Biochemist: The target is HdeB, an acid stress chaperone from Pseudovibrio. Its sequence is: MRFLGITLALLLASGSSVYADEAATSKRDMSKLTCGEFLEMSAPDAVVTLFWIDGYLSSKDNAPVWDAETFVEHRDKLVKICTSEDAKGKFLFEEVEDLN

The binder is a nanobody, which starts as: EVQLVESGGGLVQPGGSLRLSCAASGFSILNIGVIGWVRRAPGKGEELVARINPFLGVTSYADSVKGRFTISADISKNTAYLQMNSLRVEDTAVYYCAKVRSFFGNTPSYAEYWGQGTLVTVSS

Predicted complex (target, then binder):
Amino acid sequence: MRFLGITLALLLASGSSVYADEAATSKRDMSKLTCGEFLEMSAPDAVVTLFWIDGYLSSKDNAPVWDAETFVEHRDKLVKICTSEDAKGKFLFEEVEDLN
Amino acid sequence: EVQLVESGGGLVQPGGSLRLSCAASGFSILNIGVIGWVRRAPGKGEELVARINPFLGVTSYADSVKGRFTISADISKNTAYLQMNSLRVEDTAVYYCAKVRSFFGNTPSYAEYWGQGTLVTVSS
Repeated sequence: MRFLGITLALLLASGSSVYADEAATSKRDMSKLTCGEFLEMSAPDAVVTLFWIDGYLSSKDNAPVWDAETFVEHRDKLVKICTSEDAKGKFLFEEVEDLN
Repeated sequence: EVQLVESGGGLVQPGGSLRLSCAASGFSILNIGVIGWVRRAPGKGEELVARINPFLGVTSYADSVKGRFTISADISKNTAYLQMNSLRVEDTAVYYCAKVRSFFGNTPSYAEYWGQGTLVTVSS
């Protein structure tokens, strides 16, 4: 599936992945991403984040297979966790290890 | 060109209901992040009354409207809605649809796109 548009083109890595130039020149520590920040993401940003998370989890199994149902399940689980009481300051990535 | 167009305002009696619409053009509301309804009453500052992240399906409300207002989005129509029930005189304001940056605050920290506003008057 392809989405046309400036923001969606940055989110869809099908065929080629293009990080913003700023992202290509600096590290980002995903362990510092909070639930509050995640809940404020646009679809472009959230999709990139969720794809990265699925890639991270897939690398642990040495299984480069992407599954749309699993993607949606992971999104829904993270949203449920992050909307729970007192979750806004939680680090999103602490919850990622338990998604599989 | 990015535009947000509000509609659905009007005159209602206390206890009545209205549904406001925010039609987006020039982009998908999935790409906006958090979209919100901001109201401005005469002689008062701005109040963010409701917000939604359409992709994640997450909503939040100011305490002043919690339980009475409901925000939603219809992606296929590229439109956000504010259902306002049990309206009170103090809800009288011009309501604006806006892109807002902060999910956790009640004050808009960034409003990049604003509509022209739609007037809601609650009067007996």

Where does it sit?

Structural biologist: On a mostly helical site, spanning target Cys35 to Val47 and Arg75 to Lys88. All three nanobody binding loops, CDR1, CDR2 and CDR3, reach it. Numbering runs sequentially along each chain and follows no antibody scheme. Every structure and binding effect we discuss is computed; none is measured.

Biochemist: What is the verdict on L30I with N53V?

Structural biologist: Detrimental, by prediction, so the start remains the incumbent, our best design so far. In it, binder Leu30 in CDR1 rests against target Ala43, their backbones hydrogen-bonded, while Asn53 in CDR2 hydrogen-bonds to the target backbone at Leu39 and Met41. The candidate cannot be placed reliably. Valine's side chain cannot form hydrogen bonds, a plausible cause, though either mutation could be responsible.

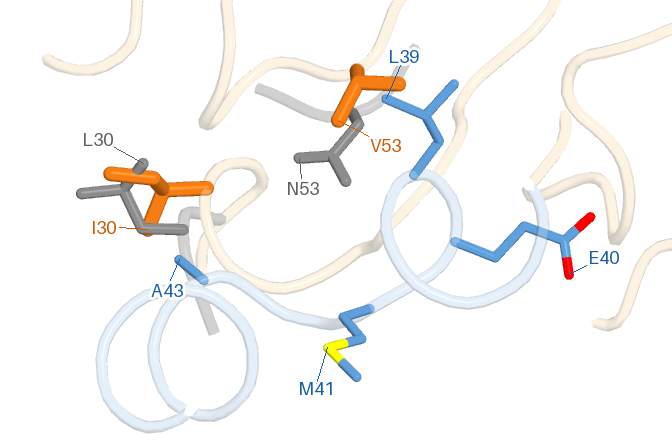
L30I and N53V near target Leu39, Met41 and Ala43, with old side chains gray, new ones orange and target residues blue. The close-ups each come from a single predicted structure, whose polar contacts are dashed; the description keeps to bonds found in a majority of the models.

Biochemist: With G33H and F103K, does the binder become less sticky?

Structural biologist: Yes, it is predicted to be less sticky. Binder Gly33 in CDR1 grazes target Glu40 to Ser42, and Phe103 in CDR3 lies against target Leu39 and Glu40. With both replaced, no dependable binding arrangement emerges. Histidine may crowd the site, or lysine may suit the greasy leucine poorly.

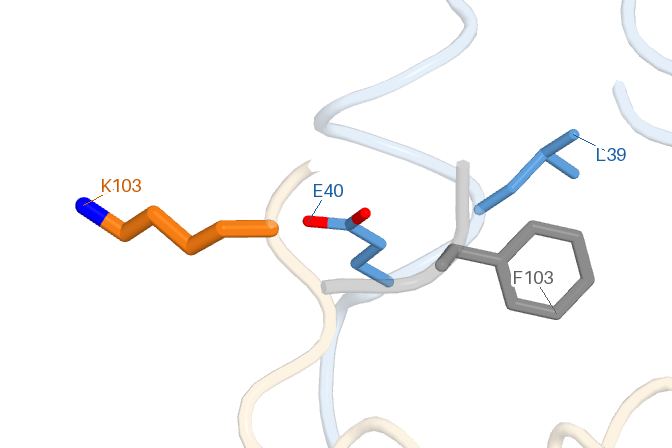
F103K laid onto the earlier pose, beside target Leu39 and Glu40.

Biochemist: Does S102K improve recognition of the target?

Structural biologist: Yes, predicted recognition improves, and this becomes the incumbent. The binder shifts, though this CDR3 residue only brushes target Glu40 before and after. Lysine's positive charge may complement the glutamate, but no salt bridge appears.

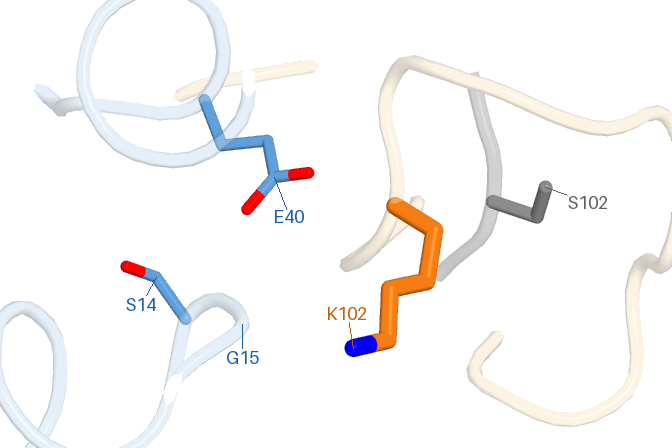
S102K with target Ser14, Gly15 and Glu40.

Biochemist: Is F104R worth synthesizing for tighter binding?

Structural biologist: Probably not; computed binding looks unchanged, so Phe104 stays. This CDR3 ring touches target Gly36, Leu39 and Lys88, whereas arginine finds no lasting partner. The binder moves, its Phe103 leaving target Leu39 and its Lys102 gaining a backbone hydrogen bond to target Glu40, which perhaps compensates.

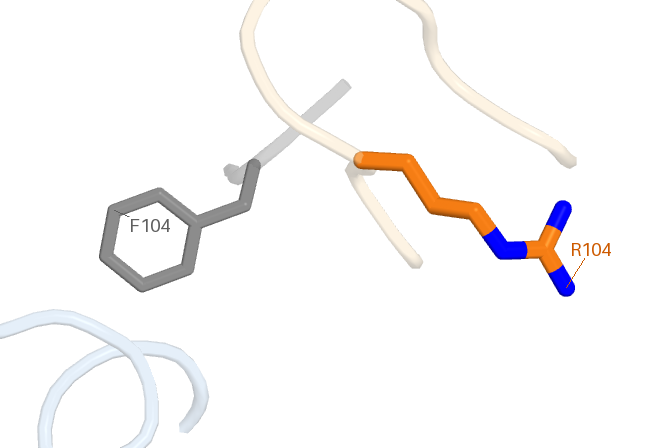
F104R, with the old binder laid onto the new pose.

Biochemist: Your verdict on N53E?

Structural biologist: Strongly detrimental in the prediction, with no trustworthy placement. Binder Asn53 can donate hydrogen bonds to the target backbone at Leu39 and Met41. Glutamate is longer, cannot donate, and probably brings negative charge against carbonyl oxygens.

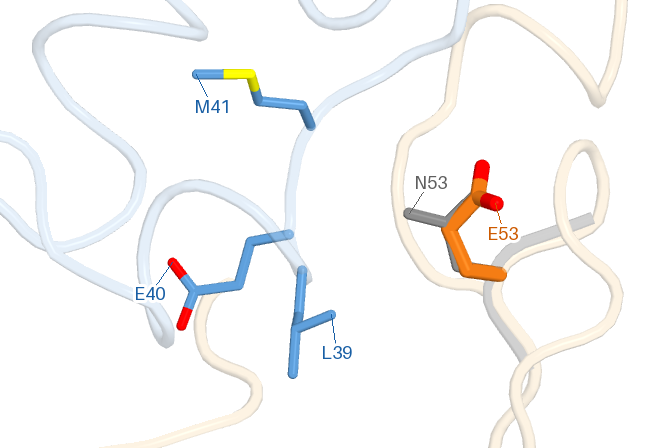
N53E laid onto the earlier pose, beside target Leu39, Glu40 and Met41.

Biochemist: Does N31P make the binder less sticky?

Structural biologist: Yes, far less, as modelled. Binder Asn31 in CDR1 leans on target Pro44, and with proline the complex becomes uncertain. Proline restricts the backbone, so it may distort the loop where binder Leu30 bonds to target Ala43.

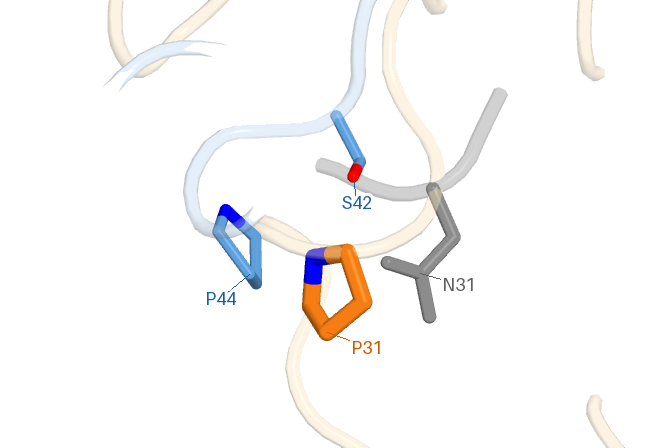
N31P beside target Ser42 and Pro44.

Biochemist: Does N106S confer better recognition?

Structural biologist: No, predicted recognition worsens. The binder shifts, but neither residue at this CDR3 position keeps contact with the target, so the contacts don't explain it.

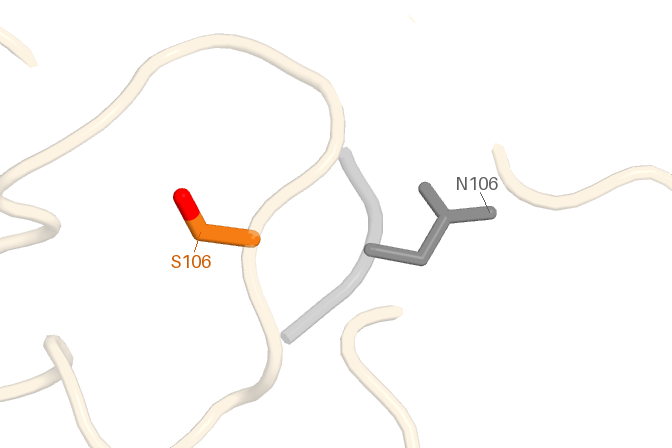
N106S, with the old binder laid onto the new pose.

Biochemist: Would F103W be worth making?

Structural biologist: Likely yes; it is expected to bind better, and joins Lys102 in the incumbent. Binder Trp103 keeps phenylalanine's contact with target Leu39 and its backbone hydrogen bond to target Glu40. The partners are the same, but the broader ring may cover the leucine more fully.

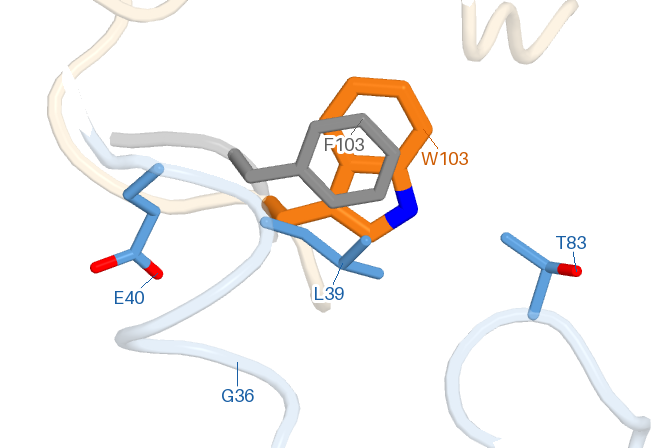
F103W among target Gly36, Leu39, Glu40 and Thr83.

Biochemist: What is the verdict on L56F?

Structural biologist: Predicted to be strongly detrimental. Binder Leu56 in CDR2 sits in a hydrophobic patch of target Phe38, Leu39 and Val79, and phenylalanine also reaches Ala46. But the binder shifts: its Arg51 gains a salt bridge with target Glu40, while its Phe55 loses target Val47 and its Val58 loses target Val79 and Thr83. Those losses may outweigh the gains.

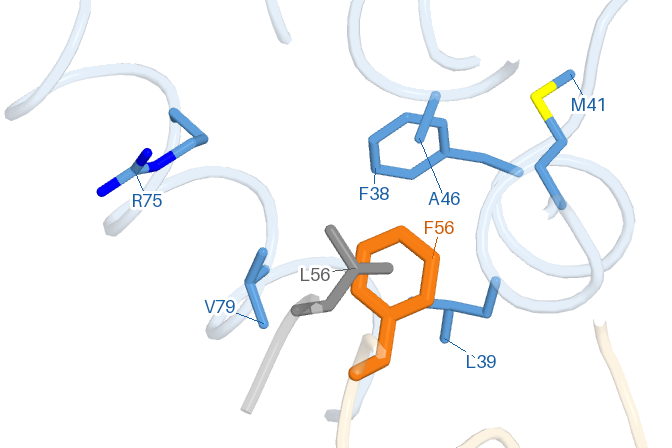
L56F among target Phe38, Leu39, Ala46 and Val79.

Biochemist: With L56F and T107D together, is the binder less sticky?

Structural biologist: No, it is predicted to be stickier, and both mutations enter the incumbent. Binder Phe56 again adds target Ala46, but now the pose holds, although binder Val58 loses target Leu39 and Val79. T107D, in CDR3, is all that separates this candidate from the previous one, yet neither threonine nor aspartate steadily touches the target. Its effect is presumably indirect.

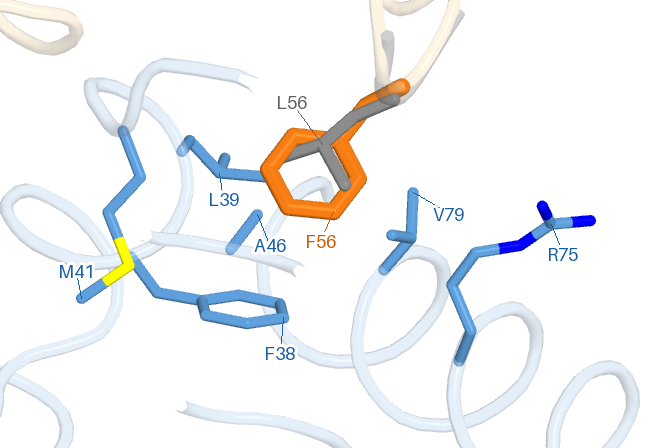
L56F in the paired candidate, among target Phe38, Leu39, Ala46 and Val79.

Biochemist: Do K102G and F104G improve recognition?

Structural biologist: No, computed recognition worsens greatly. The incumbent's Phe104 covers target Cys35, Gly36, Ala87 and Lys88; glycine merely skims Lys88. A backbone hydrogen bond to target Glu40 passes from binder Trp103 to Gly102. Lost packing and a floppier loop could both contribute.

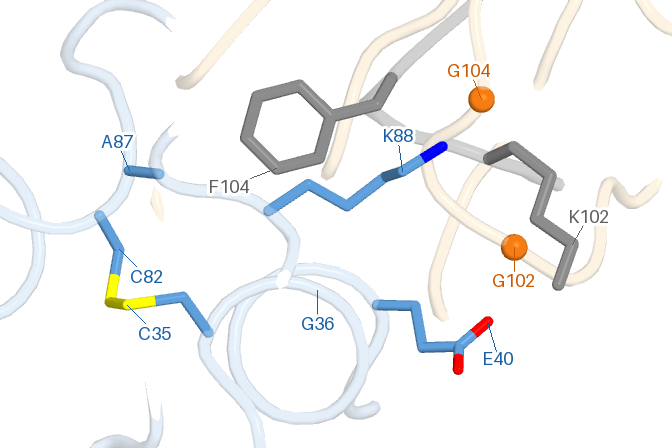
K102G and F104G with target Cys35, Gly36, Glu40, Ala87 and Lys88.

Biochemist: Is F56W worth synthesizing?

Structural biologist: No, it is expected to bind worse. Tryptophan keeps the partners of binder Phe56, adds target Leu50 and Arg75, and hydrogen-bonds to the backbone of target Phe38. Those gains don't explain the result; perhaps the larger ring fits only with strain.

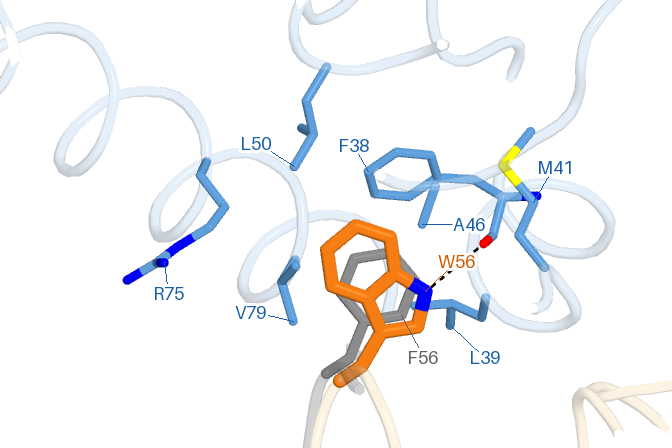
F56W among target Phe38, Leu39, Ala46, Leu50, Arg75 and Val79.

Biochemist: And the verdict on N31W with F104K?

Structural biologist: Strongly detrimental, as computed. The candidate has no reliable docking position. Tryptophan may be too bulky beside target Pro44, and lysine replaces an aromatic ring with positive charge near target Lys88. Their effects can't be separated.

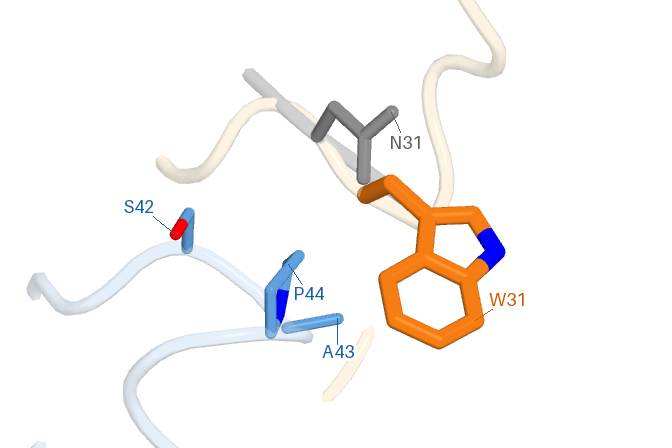
N31W beside target Ser42, Ala43 and Pro44.

Biochemist: Do L30Q and N31G make it less sticky?

Structural biologist: No, it is modelled as about equally sticky, and the incumbent stays. Binder Gln30 gives up leucine's packing against target Ala43 but retains the backbone hydrogen bond. Binder Gly31 leaves target Pro44 and just grazes Ser42. That suggests the backbone matters more here than these side chains.

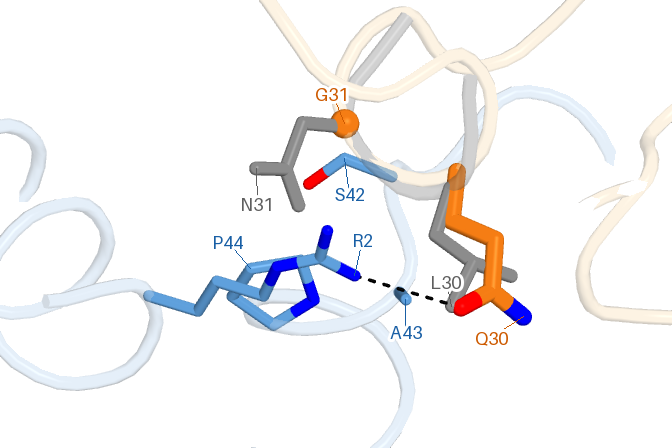
L30Q and N31G near target Ser42, Ala43 and Pro44.

Biochemist: Is recognition better with V34Q and F104Y?

Structural biologist: No, it is predicted to be far worse. Binder Gln34 in CDR1 meets target Glu40 as valine does, and Tyr104 keeps the ring's contacts while adding a hydrogen bond to the backbone of target Cys82. The contacts don't account for the drop, though burying either new polar group could be costly.

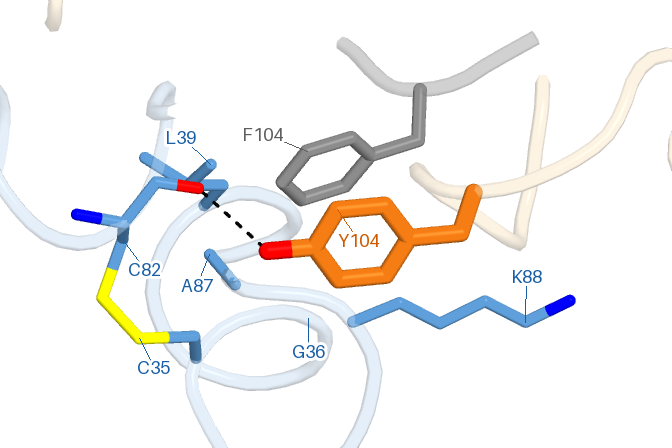
F104Y among target Cys35, Gly36, Cys82, Ala87 and Lys88.

Biochemist: If I want tighter binding, should I make F56V?

Structural biologist: No, expect much weaker binding. Valine retains target Leu39 but loses Phe38, Ala46 and Val79. Binder Val58 and Phe104 also pick up target Leu39, yet the short side chain seems to leave the hydrophobic patch underfilled.

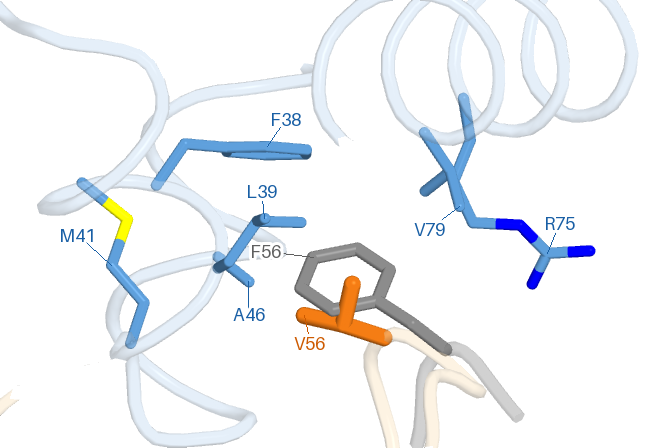
F56V with target Phe38, Leu39, Ala46 and Val79.

Biochemist: Your verdict on F55W with W103M?

Structural biologist: Strongly detrimental, by prediction. Binder Phe55 in CDR2 spans target Ala43, Ala46 and Val47; tryptophan holds only Ala43. Binder Met103 keeps the backbone hydrogen bond but lies against target Glu40 instead of Leu39, and binder Phe104 loses target Cys35, Gly36 and Ala87. Nonpolar packing erodes in both loops, and neither mutation can be blamed alone.

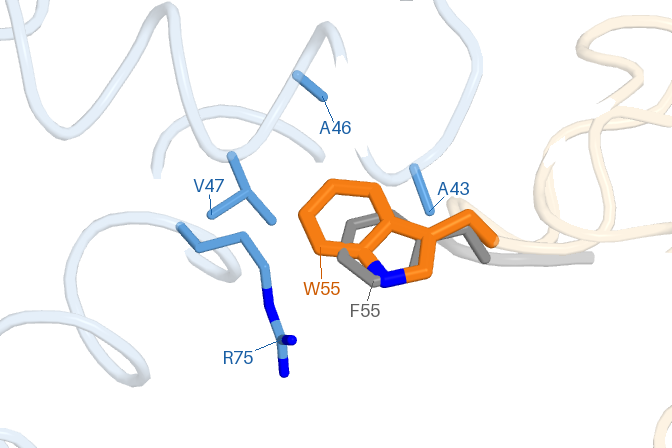
F55W beside target Ala43, Ala46, Val47 and Arg75.

Biochemist: Does V58Y reduce stickiness?

Structural biologist: Yes, predicted stickiness falls sharply. Either residue at this CDR2 position contacts target Thr83, but with tyrosine, binder Phe104 loses target Cys35. The added bulk finds no new partner and may disturb how CDR3 sits.

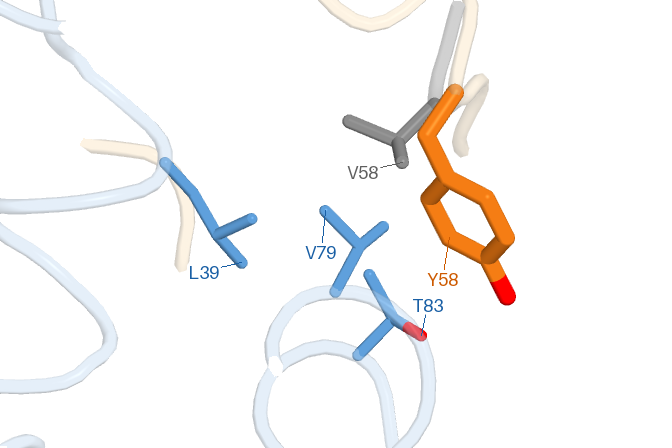
V58Y near target Leu39, Val79 and Thr83.

Biochemist: Do N31D and R101T improve recognition?

Structural biologist: No; computed recognition is essentially unaffected, so neither is kept. Binder Asp31 loosens asparagine's contact with target Pro44, only brushing it and Ser42. Binder position 101 in CDR3 stays at the fringe of target Glu40. Both positions seem peripheral enough to tolerate these charge changes.

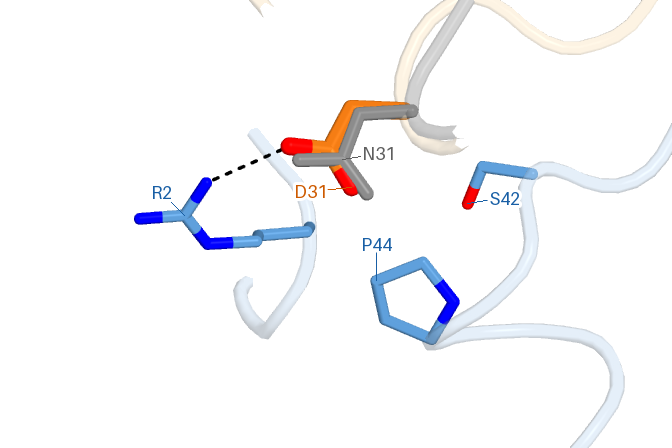
N31D with target Arg2, Ser42 and Pro44.

Biochemist: Which design comes out best overall?

Structural biologist: The one carrying L56F, S102K, F103W and T107D. It is predicted to bind far better than the start, with a confidently modelled interface. Its sequence is: EVQLVESGGGLVQPGGSLRLSCAASGFSILNIGVIGWVRRAPGKGEELVARINPFFGVTSYADSVKGRFTISADISKNTAYLQMNSLRVEDTAVYYCAKVRKWFGNDPSYAEYWGQGTLVTVSS

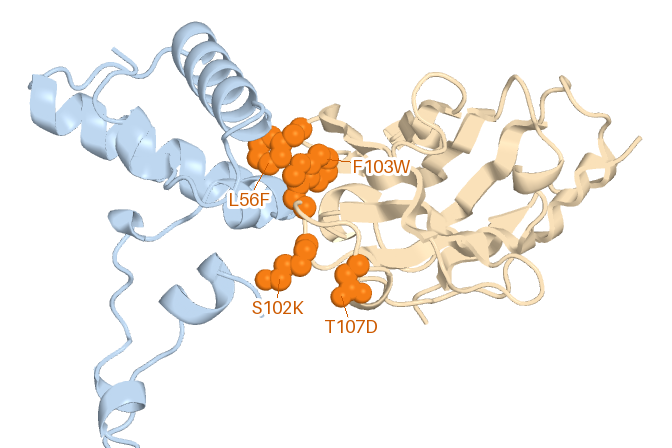
The whole final complex, target pale blue and binder pale orange, with side chains that differ from the start as orange spheres.

Biochemist: So what does this target want from a binder?

Structural biologist: The predictions favor hydrophobic packing anchored by hydrogen bonds involving the backbone. In CDR2, that means Asn53 bonding to target Leu39 and Met41, Phe55 across target Ala43, Ala46 and Val47, and a compact Val58 at target Thr83. Binder position 56 fills the patch of target Phe38, Leu39, Ala46 and Val79. Phenylalanine beats valine and tryptophan there, but beats leucine only alongside binder Asp107.

In CDR3 they favor Lys102 near target Glu40, Trp103 on target Leu39, and Phe104 by target Gly36 and Lys88, although arginine is tolerated at 104 in an earlier incumbent. CDR1 seems more forgiving at 30 and 31, where the tolerated candidates keep the backbone bond to target Ala43.

They disfavor proline at binder position 31, glutamate at 53, tyrosine at 58 and serine at 106, as well as paired glycines at 102 and 104. And as Trp56 shows, extra contacts alone need not mean better predicted binding.